# Engineering a nanobody against arsenate reductase

The target is arsenate reductase from Pseudomonadota: MSLTIYHNPKCSKSRATLAIIREAGIEPTIVEYLNTPLTVAEIKRLLMESELSPFDAIRKEVDVYQQYIANQTLTDDEIIELIATYPALLNRPFVSGPKGAKLCRPPELVKALL

The starting nanobody, numbered sequentially rather than by an antibody scheme: QVQLQESGGGLVQAGSSLRLACAATGSIFSTNNMGWYRQAPGKQRGMVAIIAIDGRTIYADSVKGRFTISRDNAKNTVYLQMNSLKPEDTATYYCHALSPYPKDEYKPLPQYWGQGTQVTVSS

The two are predicted to dock like this:
Amino acid sequence: MSLTIYHNPKCSKSRATLAIIREAGIEPTIVEYLNTPLTVAEIKRLLMESELSPFDAIRKEVDVYQQYIANQTLTDDEIIELIATYPALLNRPFVSGPKGAKLCRPPELVKALL
Amino acid sequence: QVQLQESGGGLVQAGSSLRLACAATGSIFSTNNMGWYRQAPGKQRGMVAIIAIDGRTIYADSVKGRFTISRDNAKNTVYLQMNSLKPEDTATYYCHALSPYPKDEYKPLPQYWGQGTQVTVSS
Repeated sequence: MSLTIYHNPKCSKSRATLAIIREAGIEPTIVEYLNTPLTVAEIKRLLMESELSPFDAIRKEVDVYQQYIANQTLTDDEIIELIATYPALLNRPFVSGPKGAKLCRPPELVKALL
Repeated sequence: QVQLQESGGGLVQAGSSLRLACAATGSIFSTNNMGWYRQAPGKQRGMVAIIAIDGRTIYADSVKGRFTISRDNAKNTVYLQMNSLKPEDTATYYCHALSPYPKDEYKPLPQYWGQGTQVTVSS
């Protein structure tokens, strides 16, 4: 089974999600998306497979949201462009695999992908 | 030392064009996404356009099709070409640089602001 986790090791939910995957006997591909930003195409695919709008996939507590999104009328594609431009906007962790993708908040949602 | 310096503002009639320039220090220019914001009296500062390090651009809906952001890597300069200006474009325009590379996602991203240049569009 081939899983990818879009991981931030400083985020407790990201660490908890990785632990659940490993407890199931799976070693996932780990993408540290803050260091290796996702492309627009990769973000679109994750959102489609997770069945999330771009707005539901962003962290609303970060300064970039307040500066660029909270006071603007933006399309979904423009929000996706902002995520590619400012990776810290992306909520975490996303996990993708053969069964689809999920934003694992809470971490236990990853079990549906195992 | 001045890190971002805007120029090119002025008073013009509606329908006119202006080109704003923002000269940046090389270290800021090469490591930050660059952009323009504007603030009219009594309004919040709002994004106008962003150009990423990789050249991708993002525009506020109110300026799409009229404004173009570009960068000249040899001069460490970002431009905002403003065509078909309207009285509602009247604002102070600020150059902005924002690092996309947080060392800690729980801390603010490093950013820089210019002092601003005034654009006034008369009817």

All structures and binding outcomes here are computed predictions, not measurements.

## The binder's loops near target T85, Y86 and R59

The first variant, N33A/A52T/Y101L, makes one swap in each of the binder's three CDR loops. On this prediction, it would make binding stronger. Binder A33 gives up the asparagine's hydrogen bond to the target T85 backbone but still lies against target Y86. Binder T52 rests on target T85, which alanine only grazed, while position 101 has no steady partner before or after. A closer fit at 52 may help, though no swap is tested alone. This variant becomes the working design.

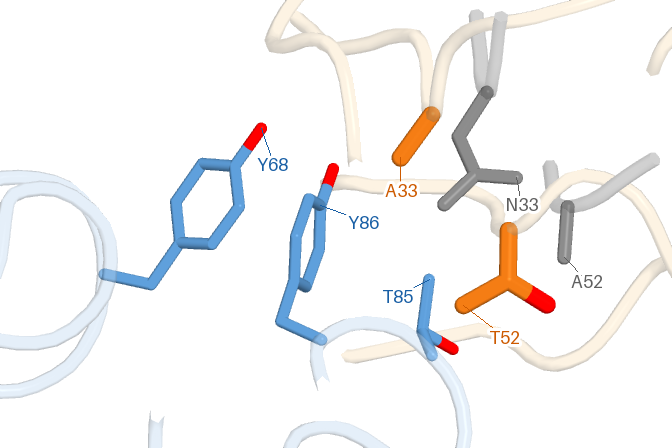
N33A and A52T near target Y68, T85 and Y86, with old side chains in gray, new ones in orange and target residues in blue. The close-ups each come from a single predicted structure, whose polar contacts are dashed; some don't hold up in repeat predictions, and the text doesn't count them.

E105D, in CDR3, leaves the binder's predicted hold on the target about as it was. The shorter acid keeps the salt bridges to target R59 and R92 and the hydrogen bond to target N8, and adds a bond to target Y33. This basic patch seems to accept either acid. The working design keeps E105.

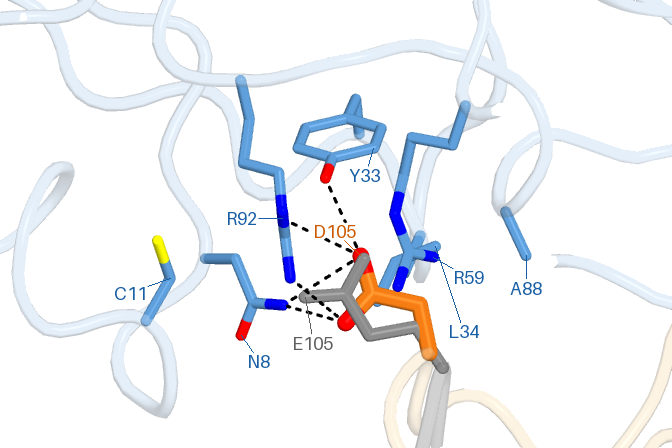
E105D among target N8, Y33, L34, R59 and R92.

With N32Y/P100H, in CDR1 and CDR3, predicted binding surpasses that of the working design. Binder H100 lies against target Y86 as proline did, and its ring adds a hydrogen bond that a proline side chain cannot offer. Neither residue at binder position 32 holds a steady contact, so histidine is the likelier contributor, although the pair is not separated. Both swaps are carried forward.

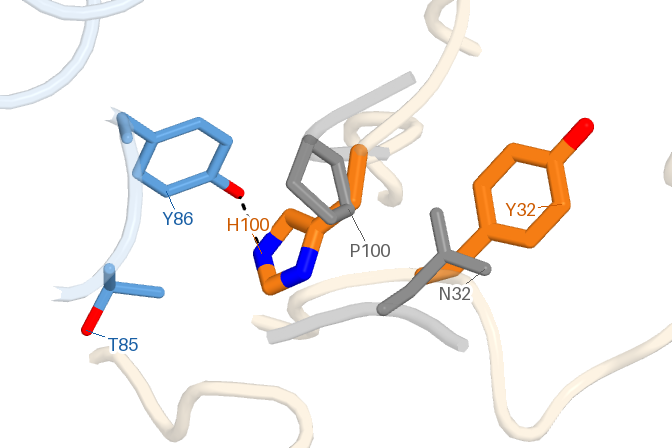
P100H and N32Y with target T85 and Y86.

## The surface around target Y68

T52P/L98F/P108L alters CDR2 and CDR3, and its computed effect on binding is strongly unfavorable. In the working design, binder T52 meets target T85, binder L98 nestles among target V64, Y68 and Y86, and binder P108 skims target D63. The variant cannot be placed reliably on the target. Proline may distort CDR2, or phenylalanine may crowd its neighbors, and the set is discarded.

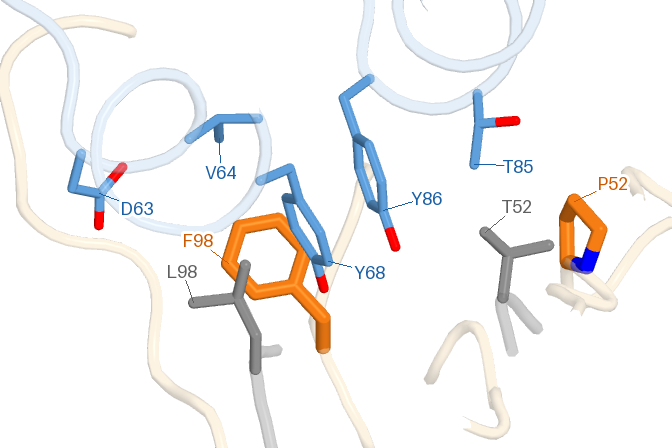
L98F and T52P with target V64, Y68, T85 and Y86.

L98I alone is predicted to make binding much weaker. The leucine's nonpolar contacts give way to a complex too uncertain to interpret. Isoleucine is the same size but branches closer to the backbone, which suggests that this site tolerates little bulk near the main chain. The swap is dropped.

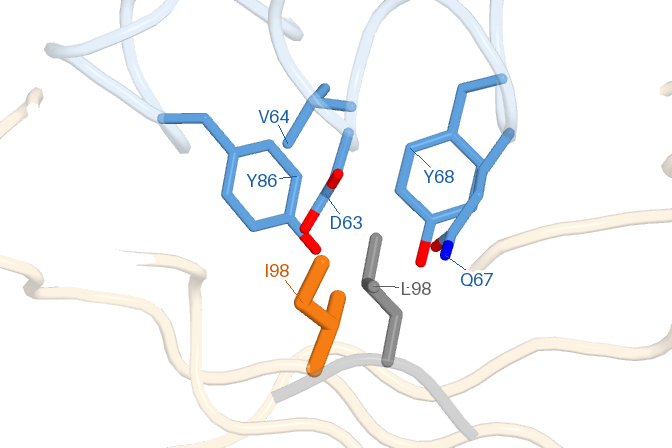
L98I beside target V64, Q67, Y68 and Y86.

I50F/I58R, both in CDR2, leaves the modelled hold far looser. Binder I50 normally leans on target Y68, and binder I58 on target L74, E78 and L82, but the variant finds no dependable binding arrangement. A larger ring or a partly buried charge could disrupt this largely nonpolar fit, even with a target acid nearby. Both isoleucines stay.

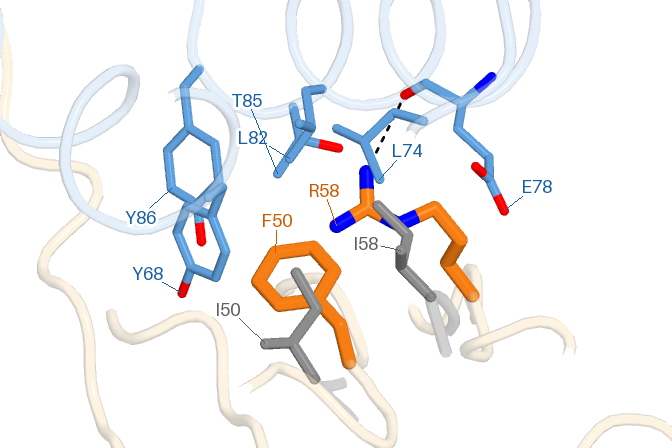
I58R and I50F with target Y68, L74, E78 and L82.

With A33D in CDR1, predicted binding trails far behind that of the working design. Binder A33 only brushes target Y68 and Y86, and with aspartate there is no trustworthy model of the complex. In this setting, the carboxylate may lose water beside the aromatic rings without finding a compensating partner. The working design keeps alanine.

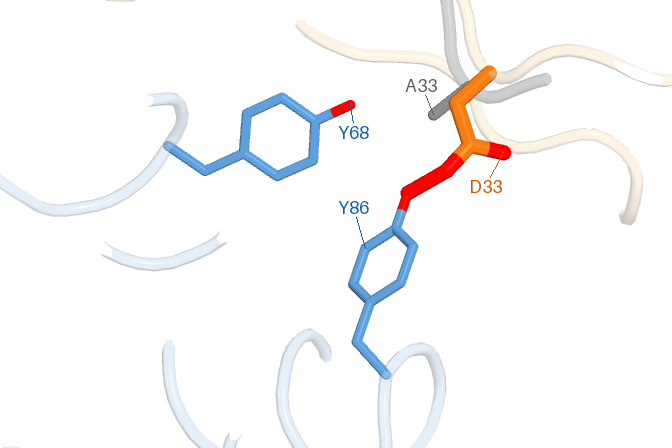
A33D beside target Y68 and Y86.

L98G removes a CDR3 side chain entirely, and the computed verdict is favorable. Leucine's contacts with target V64, Y68 and Y86 give way to a light touch on target Q67 and Y68, and the binder shifts. In its framework, Q44 now hydrogen-bonds to the target N71 backbone, while binder M47 bonds through its backbone to target Q72 and rests on target E78. The gain plausibly comes from letting the whole binder settle differently. G98 joins the working design.

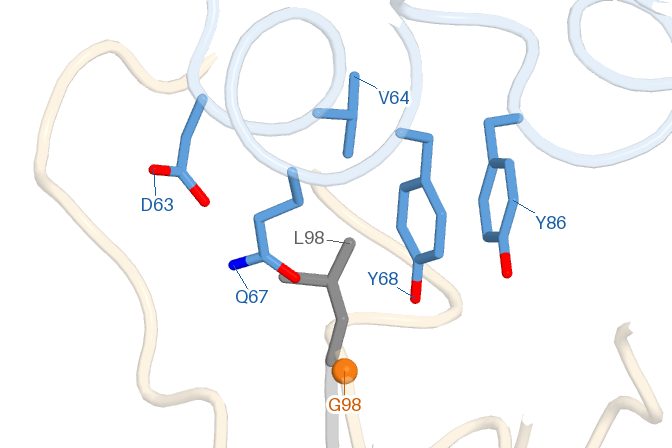
L98G with target V64, Q67, Y68 and Y86.

## CDR2 and CDR3 along the target's helices

On this prediction, the CDR3 pair H100P/Y106S would make binding little different. Binder S106 loses the tyrosine's hydrogen bond to target R59, position 100 only skims target Y86 with either residue, and binder L101 gains contact with target T85. The lost bond may be minor or offset by that gain. Neither swap is kept.

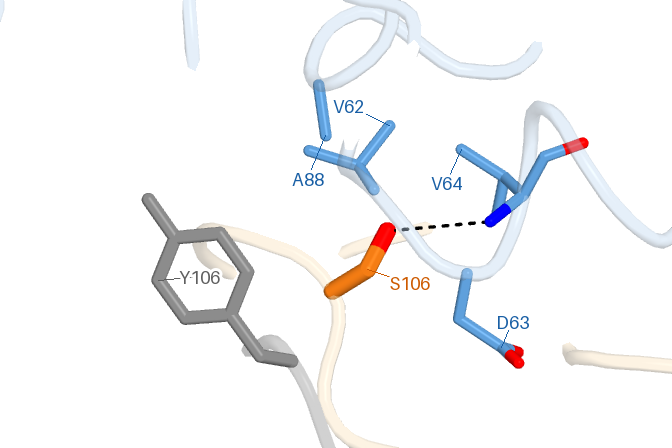
Y106S near target V62, D63, V64 and A88, with the old binder laid onto the new pose.

R56K/P108N, in CDR2 and CDR3, leaves the predicted grip much looser. Binder R56 forms a salt bridge with target E81 and a hydrogen bond with target T85, whereas lysine merely rests against that glutamate. Binder position 108 loses its faint touch on target D63, and the binder moves, giving up the recent Q44 and M47 contacts. Arginine's broad guanidinium group may link neighboring helical turns as lysine cannot, though losing the proline could also matter. The pair is rejected.

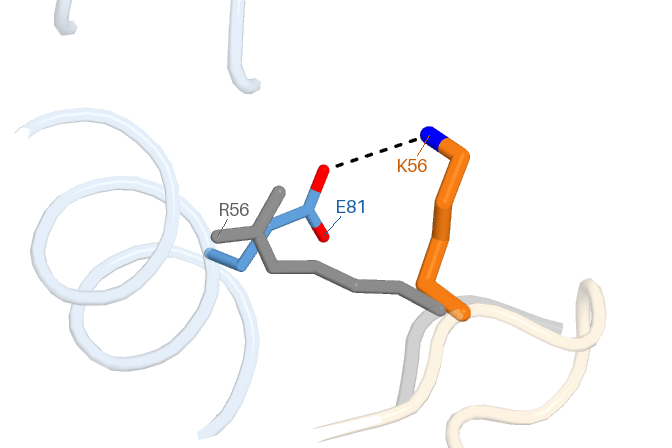
R56K near target E81, with the old binder laid onto the new pose.

Modelled binding of the CDR3 variant S99A/H100L/P108H falls far short of the working design's. Binder S99 hydrogen-bonds to target Q67 and Y68 through its backbone, and also to that glutamine through its side chain, but alanine hardly reaches either. Binder L100 settles against target Y86 and binder H108 bonds to target D63, apparently without making up the difference. The lost serine bonds are a plausible but unisolated cause, and the working design stands.

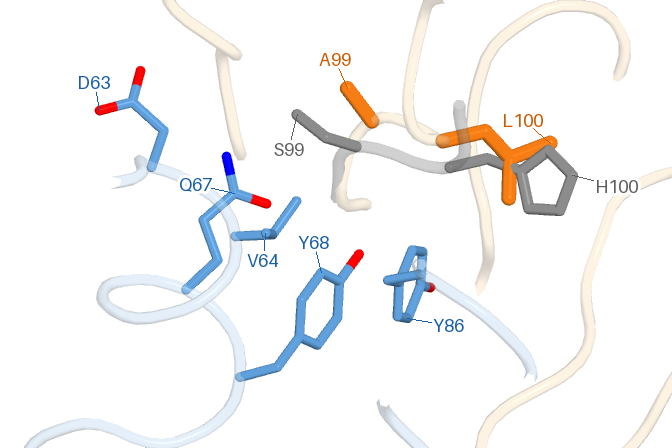
S99A and H100L with target Q67, Y68 and Y86.

G98L/S99L/E105D, again within CDR3, is judged strongly unfavorable in the prediction. Binder L98 regains target V64, Y68 and Y86, and binder D105 reaches target N8 and R59. However, binder L99 lacks the serine's hydrogen bonds, and the binder shifts, undoing the framework contacts that arrived with glycine. Added side-chain contact seems a poor trade for that seating, although the three effects cannot be separated. None is carried forward.

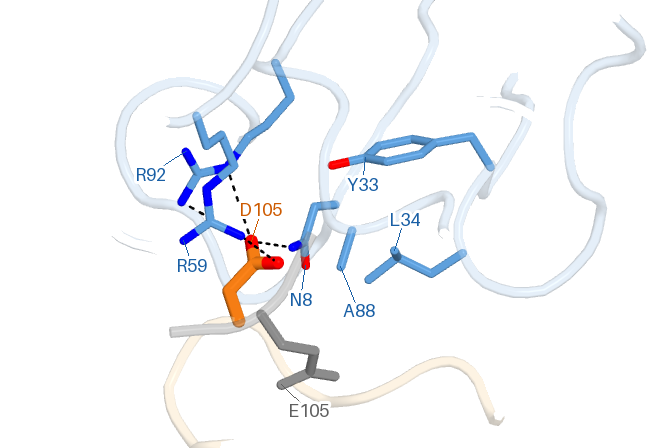
E105D near target N8, R59 and R92, with the old binder laid onto the new pose.

## CDR1 and CDR3 beside target Y86

A33D returns, now in the design carrying G98, and on this prediction it would make binding much stronger. Where alanine only grazed target Y68 and Y86, binder D33 lies against Y86 and hydrogen-bonds to it. A tyrosine hydroxyl is a good donor for a carboxylate. The two tests of A33D differ only by L98G, so the shifted seating probably gives the acid a geometry it previously lacked. D33 enters the working design.

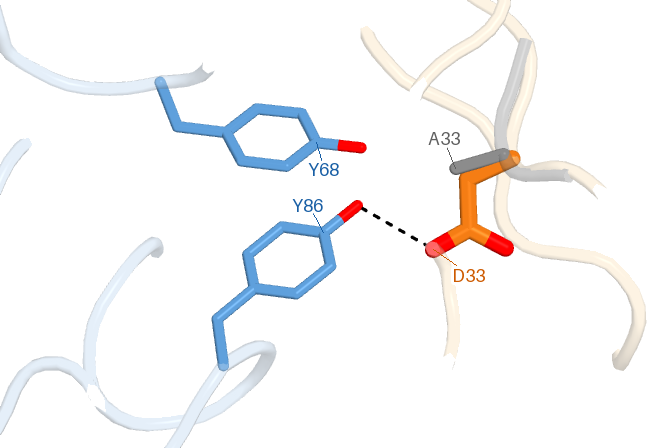
A33D with target Y68 and Y86.

P102I, in CDR3, leaves the expected hold essentially unchanged. Proline lightly touches target A88, and isoleucine extends that touch to target T85 and Y86 without fitting closely against them. Binder Q44 also loses its bond to target N71. The extra nonpolar surface seems to remain little used, and P102 stays.

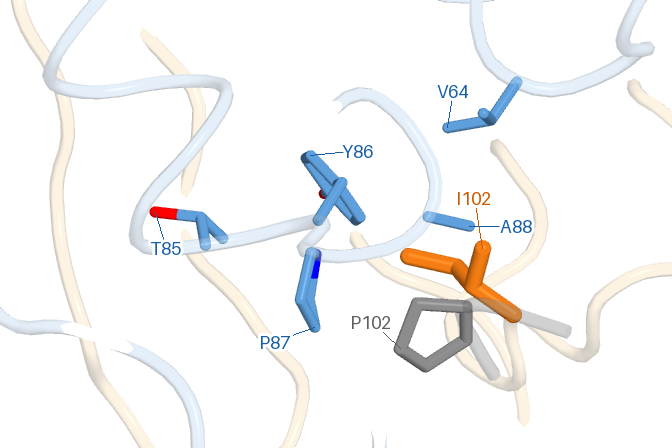
P102I near target T85, Y86, P87 and A88.

## The target's Q67 helix and the CDR2 flank

Predicted binding of Y106A/K107R/L109I, all in CDR3, resembles that of the working design. Binder positions 106 and 107 lose only marginal contacts around target D63. Binder I109 keeps the leucine's backbone hydrogen bonds to target D63 and Q67, which may explain the tolerance, since such bonds need no particular side chain. The swaps are not adopted.

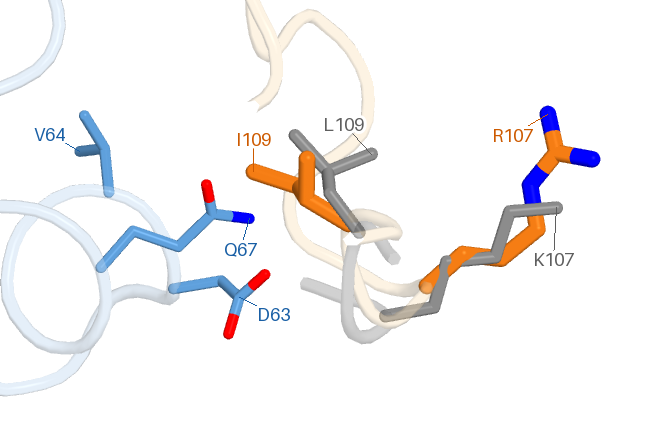
L109I and K107R with target D63, V64 and Q67.

For Q111K, at the end of CDR3, the computed call is strongly unfavorable. Glutamine lies against target Q67, whereas lysine finds no steady partner, and the backbone hydrogen bond from binder G98 to target Y68 disappears. A neutral amide may suit this spot better than an unpaired charge, though these small contact changes do not fully explain so large an effect. Q111 is retained.

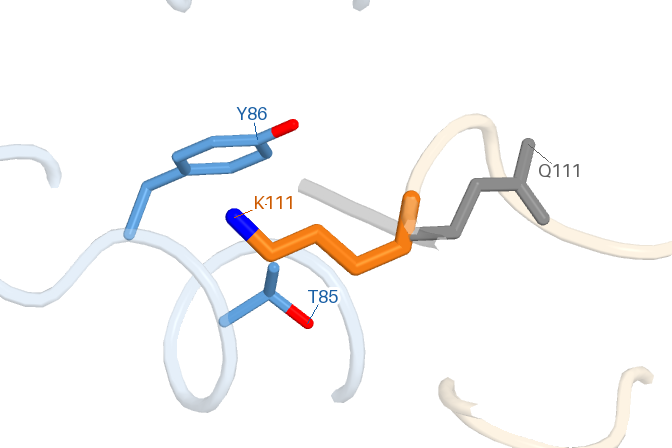
Q111K with target T85 and Y86, the old binder laid onto the new pose.

T52V/G98V/D104A, spanning CDR2 and CDR3, is predicted to weaken binding. Binder position 52 stays in faint contact with target T85 and Y86. Binder V98 presses on target Q67 and Y68 in place of glycine's backbone bond, and binder A104 loses the acid's salt bridge to target R59 and hydrogen bond to target N8. The bridge from binder R56 to target E81 also goes. Crowding at 98 and lost charge pairing could each contribute, and the set is discarded.

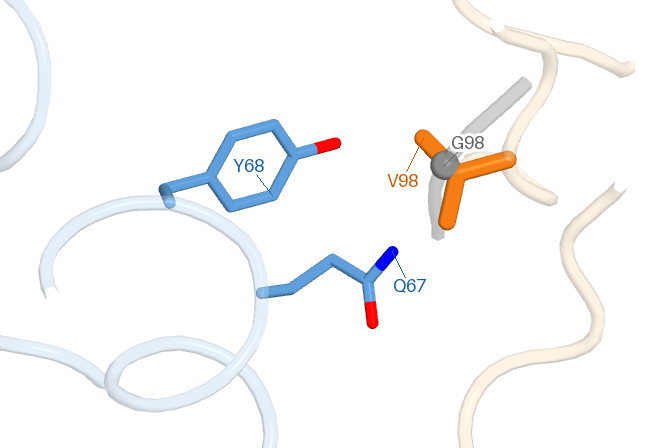
G98V beside target Q67 and Y68.

Y59R, in the binder's CDR2, leaves the modelled hold much as it was. Tyrosine only grazes target E78, and arginine makes no lasting contact, so a nearby opposite charge does not guarantee a salt bridge. The bond from binder G98 to target Y68 is lost here too, suggesting that it is not decisive alone. The swap is not kept.

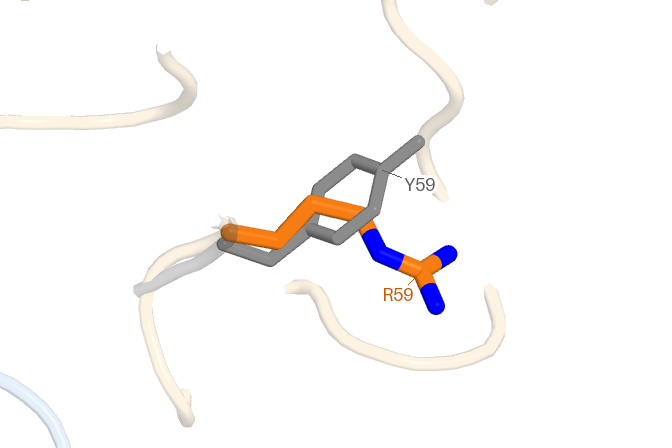
Y59R on the binder, with no target residue close enough to be drawn.

## The whole interface

The best design carries N32Y/N33D/A52T/L98G/P100H/Y101L and is predicted to bind far better than the start.

Its sequence is: QVQLQESGGGLVQAGSSLRLACAATGSIFSTYDMGWYRQAPGKQRGMVAIITIDGRTIYADSVKGRFTISRDNAKNTVYLQMNSLKPEDTATYYCHAGSHLPKDEYKPLPQYWGQGTQVTVSS

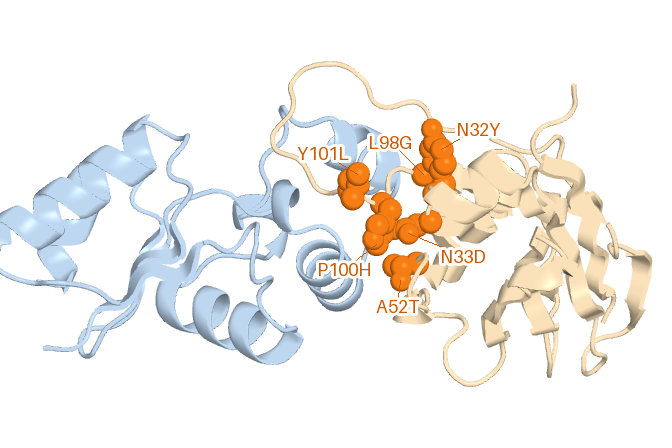
The final complex, with the target in pale blue, the binder in pale orange and side chains that differ from the start as orange spheres.

The predictions favor a binder that lays its CDR3 backbone along target D63, Q67 and Y68. Binder G98, S99 and L109 supply the hydrogen bonds, with neutral Q111 alongside. Once glycine occupies 98, aspartate at binder position 33 is strongly favored as a partner for target Y86.

In CDR2, the predictions favor keeping isoleucine at 50 against target Y68, isoleucine at 58 against target L82, and arginine at 56 to span target E81 and T85. In CDR3, acidic D104 pairs with target R59. These preferences are less certain because they rest on combined swaps. The binder's framework adds Q44, M47 and D61 along target N71 to E78, although none is tested directly.

The changes to avoid, on these predictions, are bulky or beta-branched residues at binder position 98, lysine at 111, aspartate at 33 while leucine remains at 98, and probably the loss of S99 or R56. The swaps tried at binder positions 59, 102 and 105 to 107 offer no predicted gain, so this target appears to reward close seating and well-aligned polar groups more than added contact at the rim.